Nanobody design against a DUF2158 protein

The target is a DUF2158 domain-containing protein from Dyadobacter sp. CECT 9275, possibly a single domain of it.

Target sequence: MKVPNTFPRNYSNPEWCPIQIYRKGDTIVLKLNKYHVPLSPGAGNAMESEDHPILGKVILHFHPIANVVFVSLFGEVIRFNEDTCLN

Starting nanobody: QVQLQESGGGLVQAGGSLRLSCAASGSTSNIYGMGWYRQAPGKQREFVAISYLFGRRRAGSVKGRFTISRDNAKNTVYLQMNSLEPEDTAVYYCNVRRRGASYWGQGTQVTVSA

In silico complex, binder last:
């Protein structure tokens, strides 16, 4: 399954701050509030961070069809929907 | 290393409101979550709500009635409890989380009379 190949991509959840995924050079970066977390490929259709001193390891699982990413953070799994209303 | 001071508990009639506070002091860097659990007599401690750096979660039983909020300048988490029911009677415990450690308050009694 493929991670996004056009950037930036924005996702939201009503109980969480929105997230953005963007490209910086050859690196995919997760923007989570003030934090900018480099991601690398994980298993399957996942992207994952290094072990961050505060955030721990952040894992993004992209849904193969729907515009959804599941984010593992702080021991929670949060469904984020891609912002599809462009204006 | 982290000291917690809870306040705001007490006795209230059903339908009333209370606001719990928990202030963290000491080694408070790297706190990623501050929240509340509760334990009623004869029951196990259960999750109520938590405020994370970028989001929150509440137990289904308290959605719409309880609101969790945070003052980062004071390292203080608040639980606003509205529309209280006798079933909300419990000792409420502050819980503070950082990487590798979890801290608990002493608990504050909330009693909701019919």
């Amino acid at each position: 399954m493929k991670v996004p190949n056009t950037f930036p991509r924005n996702y939201s959840n009503p109980e969480w701050c929105p997230i953005q995924i963007y490209r910086k050079g050859d690196t995919i970066v997760l923007k989570l509030n003030k934090y900018h977390v480099p991601l690398s490929p994980g298993a399957g259709n996942a992207m994952e961070s290094e072990d961050h001193p505060i955030l721990g390891k952040v894992i993004l699982h992209f849904h193969p069809i729907a515009n959804v990413v599941f984010v593992s953070l702080f021991g929670e799994v949060i469904r984020f929907n891609e912002d599809t209303c462009l204006n | 290393q982290v000291q917690l001071q809870e306040s705001g508990g007490g006795l209230v009639q059903a339908g009333g409101s209370l606001r719990l506070s928990c202030a963290a002091s000491g080694s408070t860097s790297n706190i990623y979550g501050m929240g509340w659990y509760r334990q009623a007599p004869g029951k196990q401690r259960e999750f109520v709500a938590i405020s994370y750096l970028f989001g929150r979660r509440r137990a289904g039983s308290v959605k719409g009635r309880f609101t969790i909020s945070r003052d980062n300048a004071k390292n203080t988490v608040y639980l606003q409890m509205n529309s209280l029911e006798p079933e909300d009677t419990a000792v409420y415990y502050c819980n503070v989380r950082r990487r590798g450690a979890s801290y608990w308050g002493q608990g504050t009694q909330v009693t909701v009379s019919a």

The site combines target strand residues, including Leu32, Tyr35 and Glu76, with loops bearing Glu15 to Cys17, Asp51 to Gly56, and Phe74. Numbering is sequential along each chain, without an antibody scheme. All structures and outcomes here are computed, not measured. Each mutant is built from and compared with the incumbent, the best design so far.

1. Binder Tyr32 to Phe in CDR1 is paired with Gly55 to Leu in CDR2. The tyrosine rests on target Phe74, and the glycine grazes target Glu15 and Trp16. Predicted affinity goes down sharply. No reliable pose emerges, and this mutant alone cannot separate the two mutations.

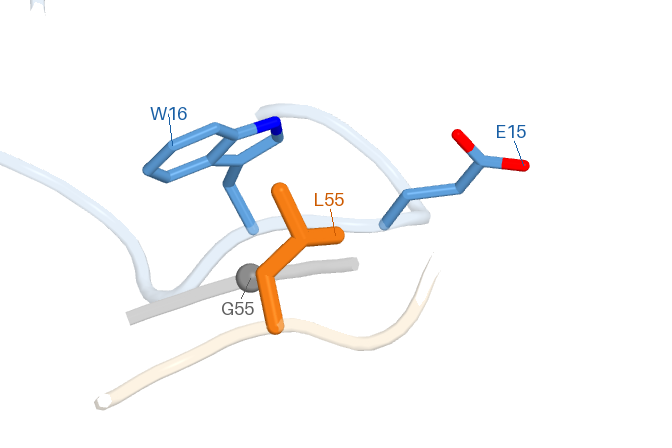
Gly55 to Leu near target Glu15 and Trp16, with the old side chain gray, the new one orange and target residues blue. In every panel, a dashed line is a polar contact in that particular model; the description keeps to bonds found in a majority of the models.

2. Binder Tyr52 to Asn changes a CDR2 residue that lies against target Trp16, Phe74 and Glu76 and hydrogen-bonds to that glutamate. With it applied, modelled binding is greatly reduced. The complex is uncertain; asparagine is probably too short to replace the ring's packing or reach Glu76.

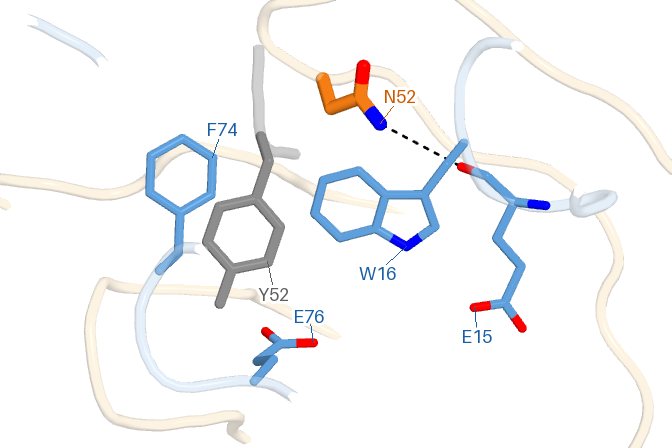
Tyr52 to Asn, with target Glu15, Trp16, Phe74 and Glu76.

3. Binder Arg56 to Thr alters a CDR2 residue that meets target Glu15 through packing, a salt bridge and a backbone-to-backbone hydrogen bond. The prediction is a worse binder. Only the backbone bond survives, suggesting that the long, positive side chain contributes.

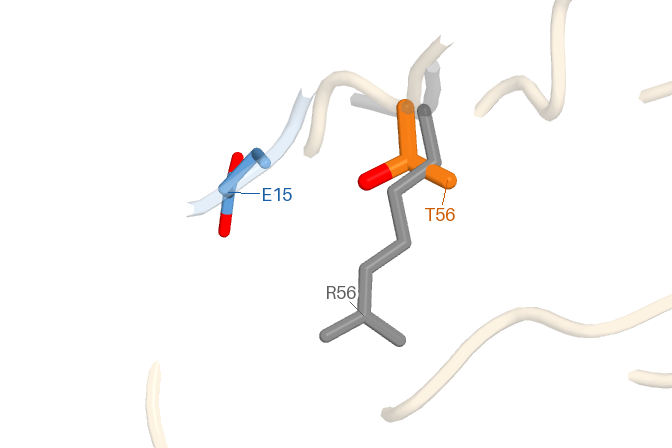
Arg56 to Thr beside target Glu15.

4. Binder Phe54 to Leu replaces a CDR2 ring touching target Cys17, Leu32, Asn33, Tyr35, Leu55 and Phe74; its backbone hydrogen-bonds to that of Cys17. Predicted affinity goes up, and the mutant becomes the incumbent. Leucine keeps the backbone bond and packs against target Trp16, Leu32 and Tyr35. A smaller aliphatic group may fit this largely hydrophobic patch more comfortably, despite touching less of it.

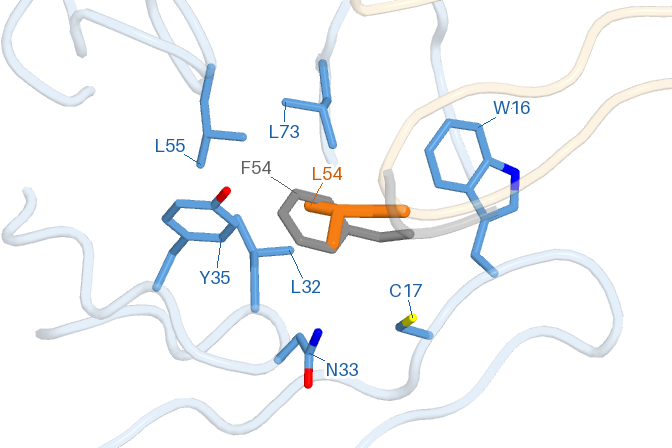
Phe54 to Leu among target Trp16, Cys17, Leu32, Asn33, Tyr35 and Leu55.

5. Binder Tyr52 to Trp enlarges the aromatic that contacts target Trp16 and Phe74 and hydrogen-bonds to Glu76. Binding is expected to be much reduced. No dependable pose is found. Since asparagine also fares badly, the site seems to need tyrosine's particular size and hydroxyl placement.

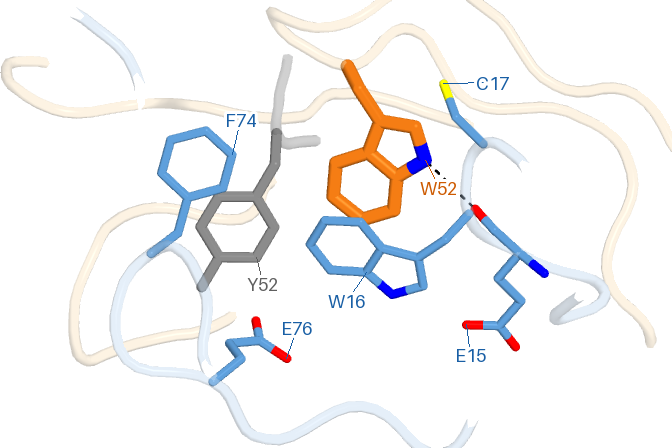
Tyr52 to Trp, with target Trp16, Phe74 and Glu76.

6. Binder Gly55 to Ala adds a methyl group where the loop brushes target Glu15 and Trp16. This is computed to be a far worse binder, with no settled pose. So small an addition suggests either very little room or a turn needing backbone angles that favor glycine.

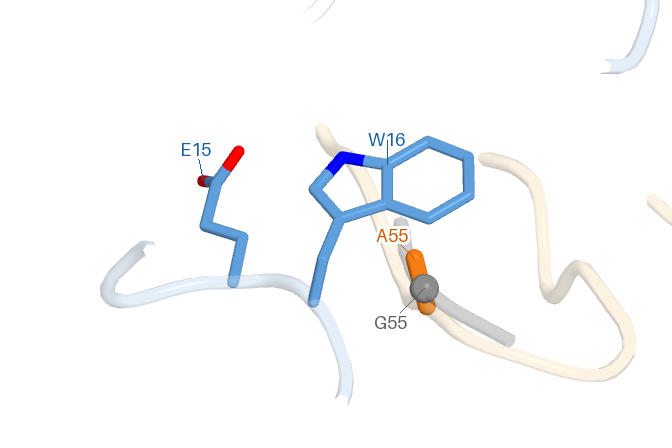
Gly55 to Ala near target Glu15 and Trp16.

7. Binder Leu53 to Ile and Leu54 to Val come together in CDR2. Leu53 touches target Phe74, while Leu54 contacts target Trp16, Leu32 and Tyr35 and bonds to the Cys17 backbone. Predicted affinity rises, and both mutations pass into the incumbent. Ile53 adds target Tyr35; Val54 keeps the earlier contacts and adds packing against target Cys17 and Phe74. Beta-branched side chains may seat the loop more snugly, though neither mutation can be credited alone.

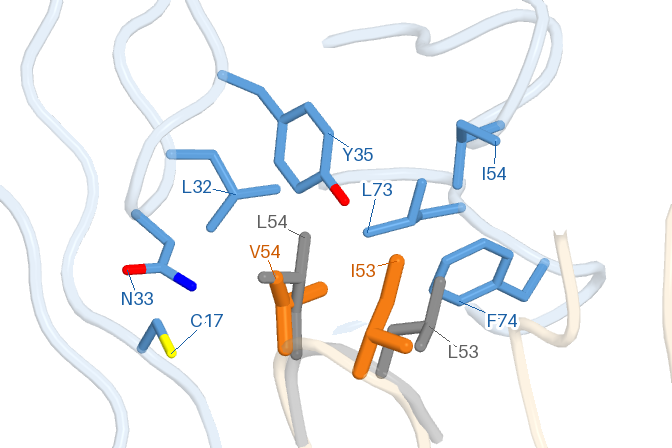
Leu53 to Ile and Leu54 to Val, with target Cys17, Leu32, Tyr35 and Phe74.

8. Binder Gly55 to Asp accompanies Arg99 to Asn in CDR3. The glycine skims target Glu15 and Trp16. The arginine forms a salt bridge with target Asp51, hydrogen-bonds to the backbone of target His52 and Pro53, and lies against target Ile54 and Gly56. With both applied, modelled binding drops steeply and the pose is unresolved. Losing the glycine could suffice, so the cost of Asn99 is unknown.

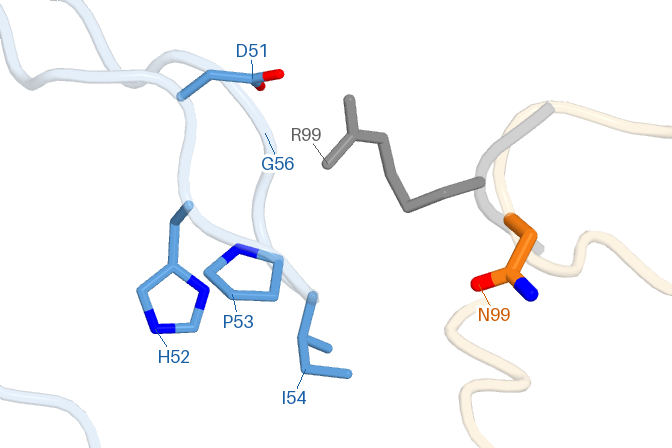
Arg99 to Asn laid onto the incumbent's pose, with target Asp51 through Ile54 and Gly56.

9. Binder Tyr32 to Phe, now alone, removes the hydroxyl from the ring resting on target Phe74. The change is predicted to be about neutral, and the incumbent keeps tyrosine. Phenylalanine makes the same contact, so the hydroxyl looks dispensable. This points to Leu55 as the likely problem in mutant 1.

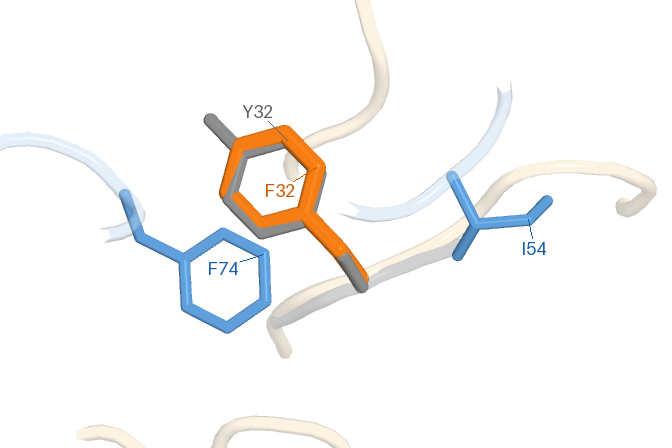
Tyr32 to Phe beside target Ile54 and Phe74.

10. Binder Tyr32 to Glu puts an acid in place of the ring against target Phe74. Predicted affinity goes down. Glutamate still touches Phe74, but binder Arg99 loses its salt bridge to target Asp51, its bond to the His52 backbone and its packing on target Ile54. The new charge may divert the arginine, or the ring may have helped position it.

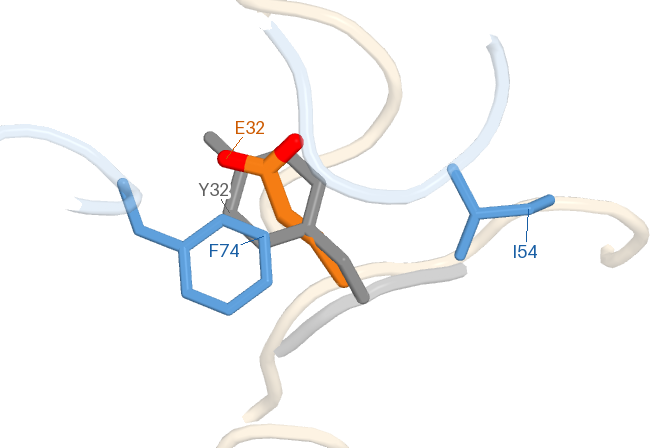
Tyr32 to Glu beside target Ile54 and Phe74.

11. Binder Arg56 to Tyr substitutes an aromatic for the salt-bridge partner of target Glu15. Binding is expected to weaken. Tyrosine retains the packing and backbone bond but loses the salt bridge. Taken with the threonine mutant, this suggests that charge matters more than bulk here.

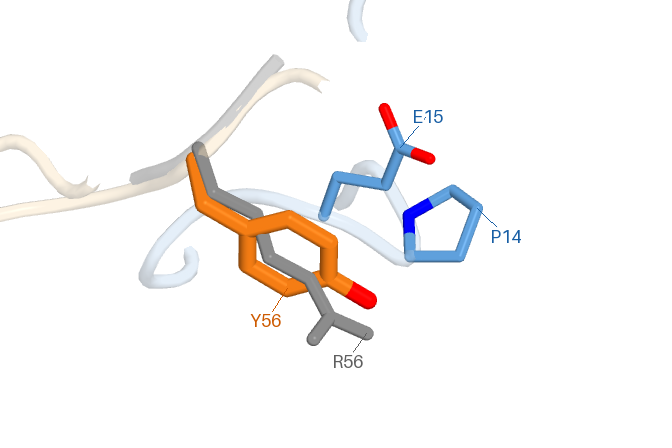
Arg56 to Tyr beside target Pro14 and Glu15.

12. Binder Val54 to Glu is combined with Arg56 to Met. The valine sits among target Trp16, Cys17, Leu32, Tyr35 and Phe74, and the arginine pairs with target Glu15. The model indicates a far worse binder and cannot place it reliably. Burying an acid and giving up a salt bridge are both plausible costs, inseparable here.

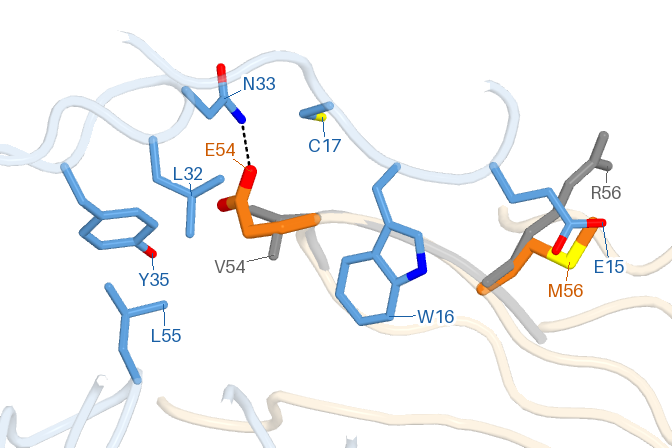
Val54 to Glu and Arg56 to Met, with target Glu15, Trp16, Cys17, Leu32 and Tyr35.

13. Binder Arg57 to Lys changes the CDR2 residue that packs and forms a salt bridge with target Glu76. Predicted affinity stays about the same, and arginine remains. Lysine preserves both interactions, so either long, positive side chain appears adequate.

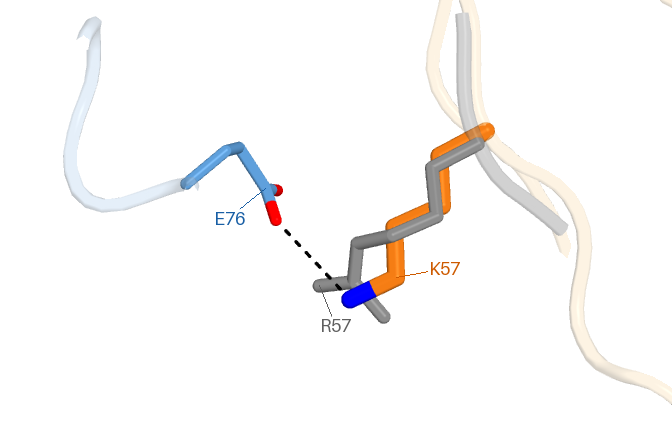
Arg57 to Lys beside target Glu76.

14. Binder Ile50 to Pro in CDR2 is joined by Arg99 to Ala. The isoleucine has no consistent target contact, while the arginine engages the target loop from Asp51 to Gly56. With these applied, computed binding is greatly reduced. No trustworthy pose results. Alanine cannot form the salt bridge and proline may distort the backbone; either could be responsible.

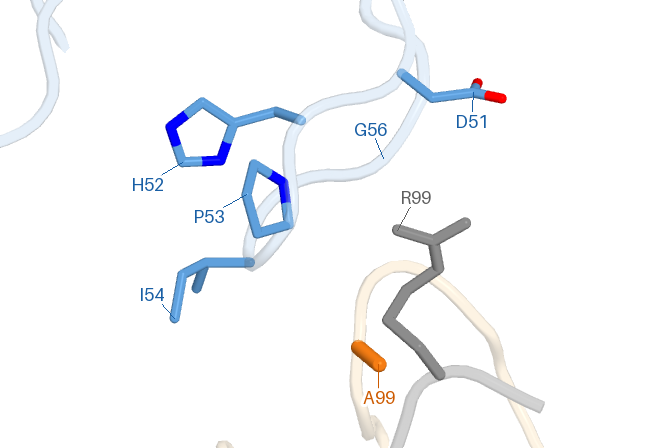
Arg99 to Ala, with target Asp51 through Ile54 and Gly56.

15. Binder Gly55 to Phe places a large ring where glycine just reaches target Glu15 and Trp16. This is predicted to be a much poorer binder, lacking a credible pose. Extra hydrophobic surface apparently cannot make up for the space or backbone freedom that glycine provides.

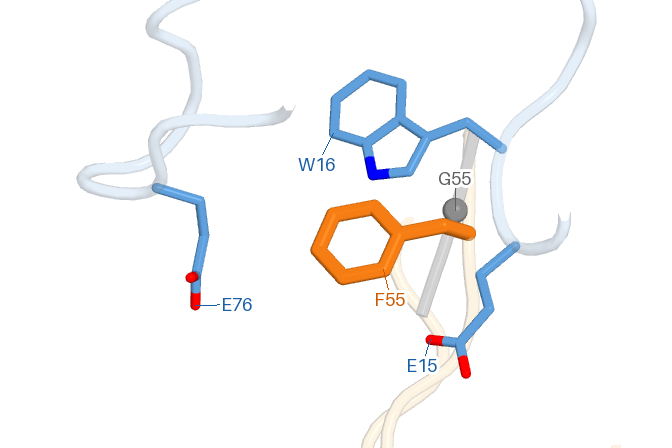
Gly55 to Phe near target Glu15, Trp16 and Glu76.

16. Binder Ile50 to Pro, by itself, alters a residue with no lasting target contact. Predicted affinity falls sharply, and the pose is uncertain. Direct contacts do not explain this; proline may disrupt the strand leading into CDR2. It could account for mutant 14, leaving the effect of Ala99 undetermined.

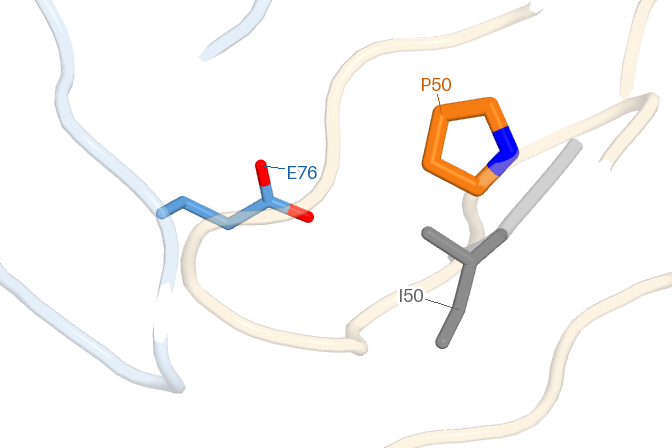
Ile50 to Pro laid onto the incumbent's pose, with target Glu76.

17. Binder Val54 to Arg lengthens and charges the side chain nestled among target Trp16, Cys17, Leu32, Tyr35 and Phe74. Modelled binding is much reduced, with no convincing pose. Arginine is probably too large and polar for this patch, consistent with the glutamate-containing mutant.

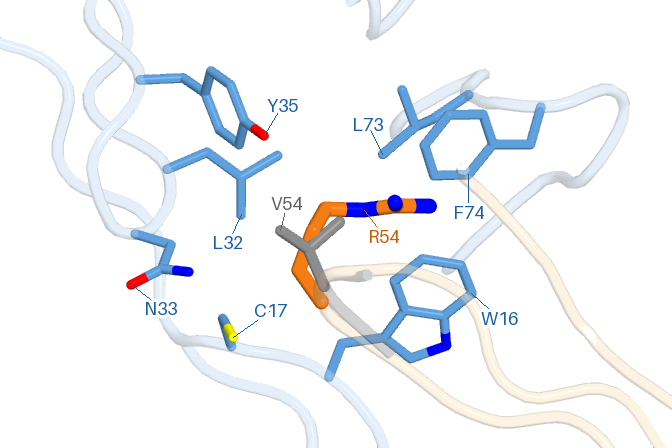
Val54 to Arg laid onto the incumbent's pose, with target Trp16, Cys17, Leu32, Tyr35 and Phe74.

The best design is mutant 7, which differs from the start by Leu53 to Ile and Phe54 to Val. Its interface is confidently modelled, and it is predicted to bind far better than the starting nanobody.

Final sequence: QVQLQESGGGLVQAGGSLRLSCAASGSTSNIYGMGWYRQAPGKQREFVAISYIVGRRRAGSVKGRFTISRDNAKNTVYLQMNSLEPEDTAVYYCNVRRRGASYWGQGTQVTVSA

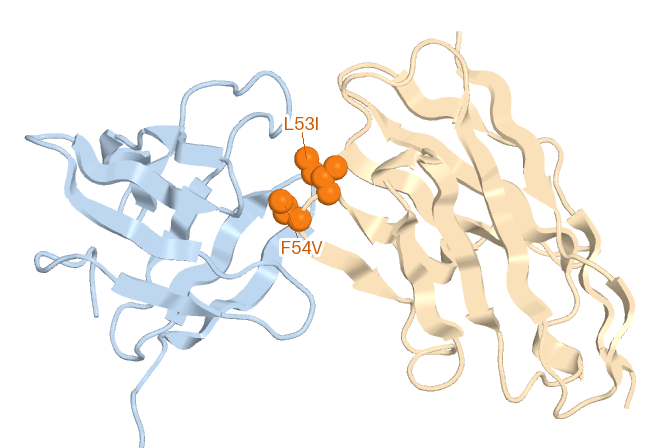
The final complex, with the target pale blue, the binder pale orange and side chains that differ from the start as orange spheres.

The predictions favor a compact hydrophobic center in CDR2, flanked by positive charges. Binder Ile53 and Val54 cover the patch around target Leu32, Tyr35 and Phe74, while the backbones of binder residues 54 and 56 hydrogen-bond to target Cys17 and Glu15. Binder position 52 prefers tyrosine, reaching target Glu76, and position 32 takes either tyrosine or phenylalanine against target Phe74.

Around that center, the models favor binder Arg56 opposite target Glu15 and arginine or lysine at binder position 57 opposite target Glu76. Binder Arg99 is worth keeping for its contacts around target Asp51, although it is never mutated alone. The predictions argue against any replacement of binder Gly55, proline at 50, an acid at 32, a charged or bulky residue at 54, and loss of the positive charge at 56.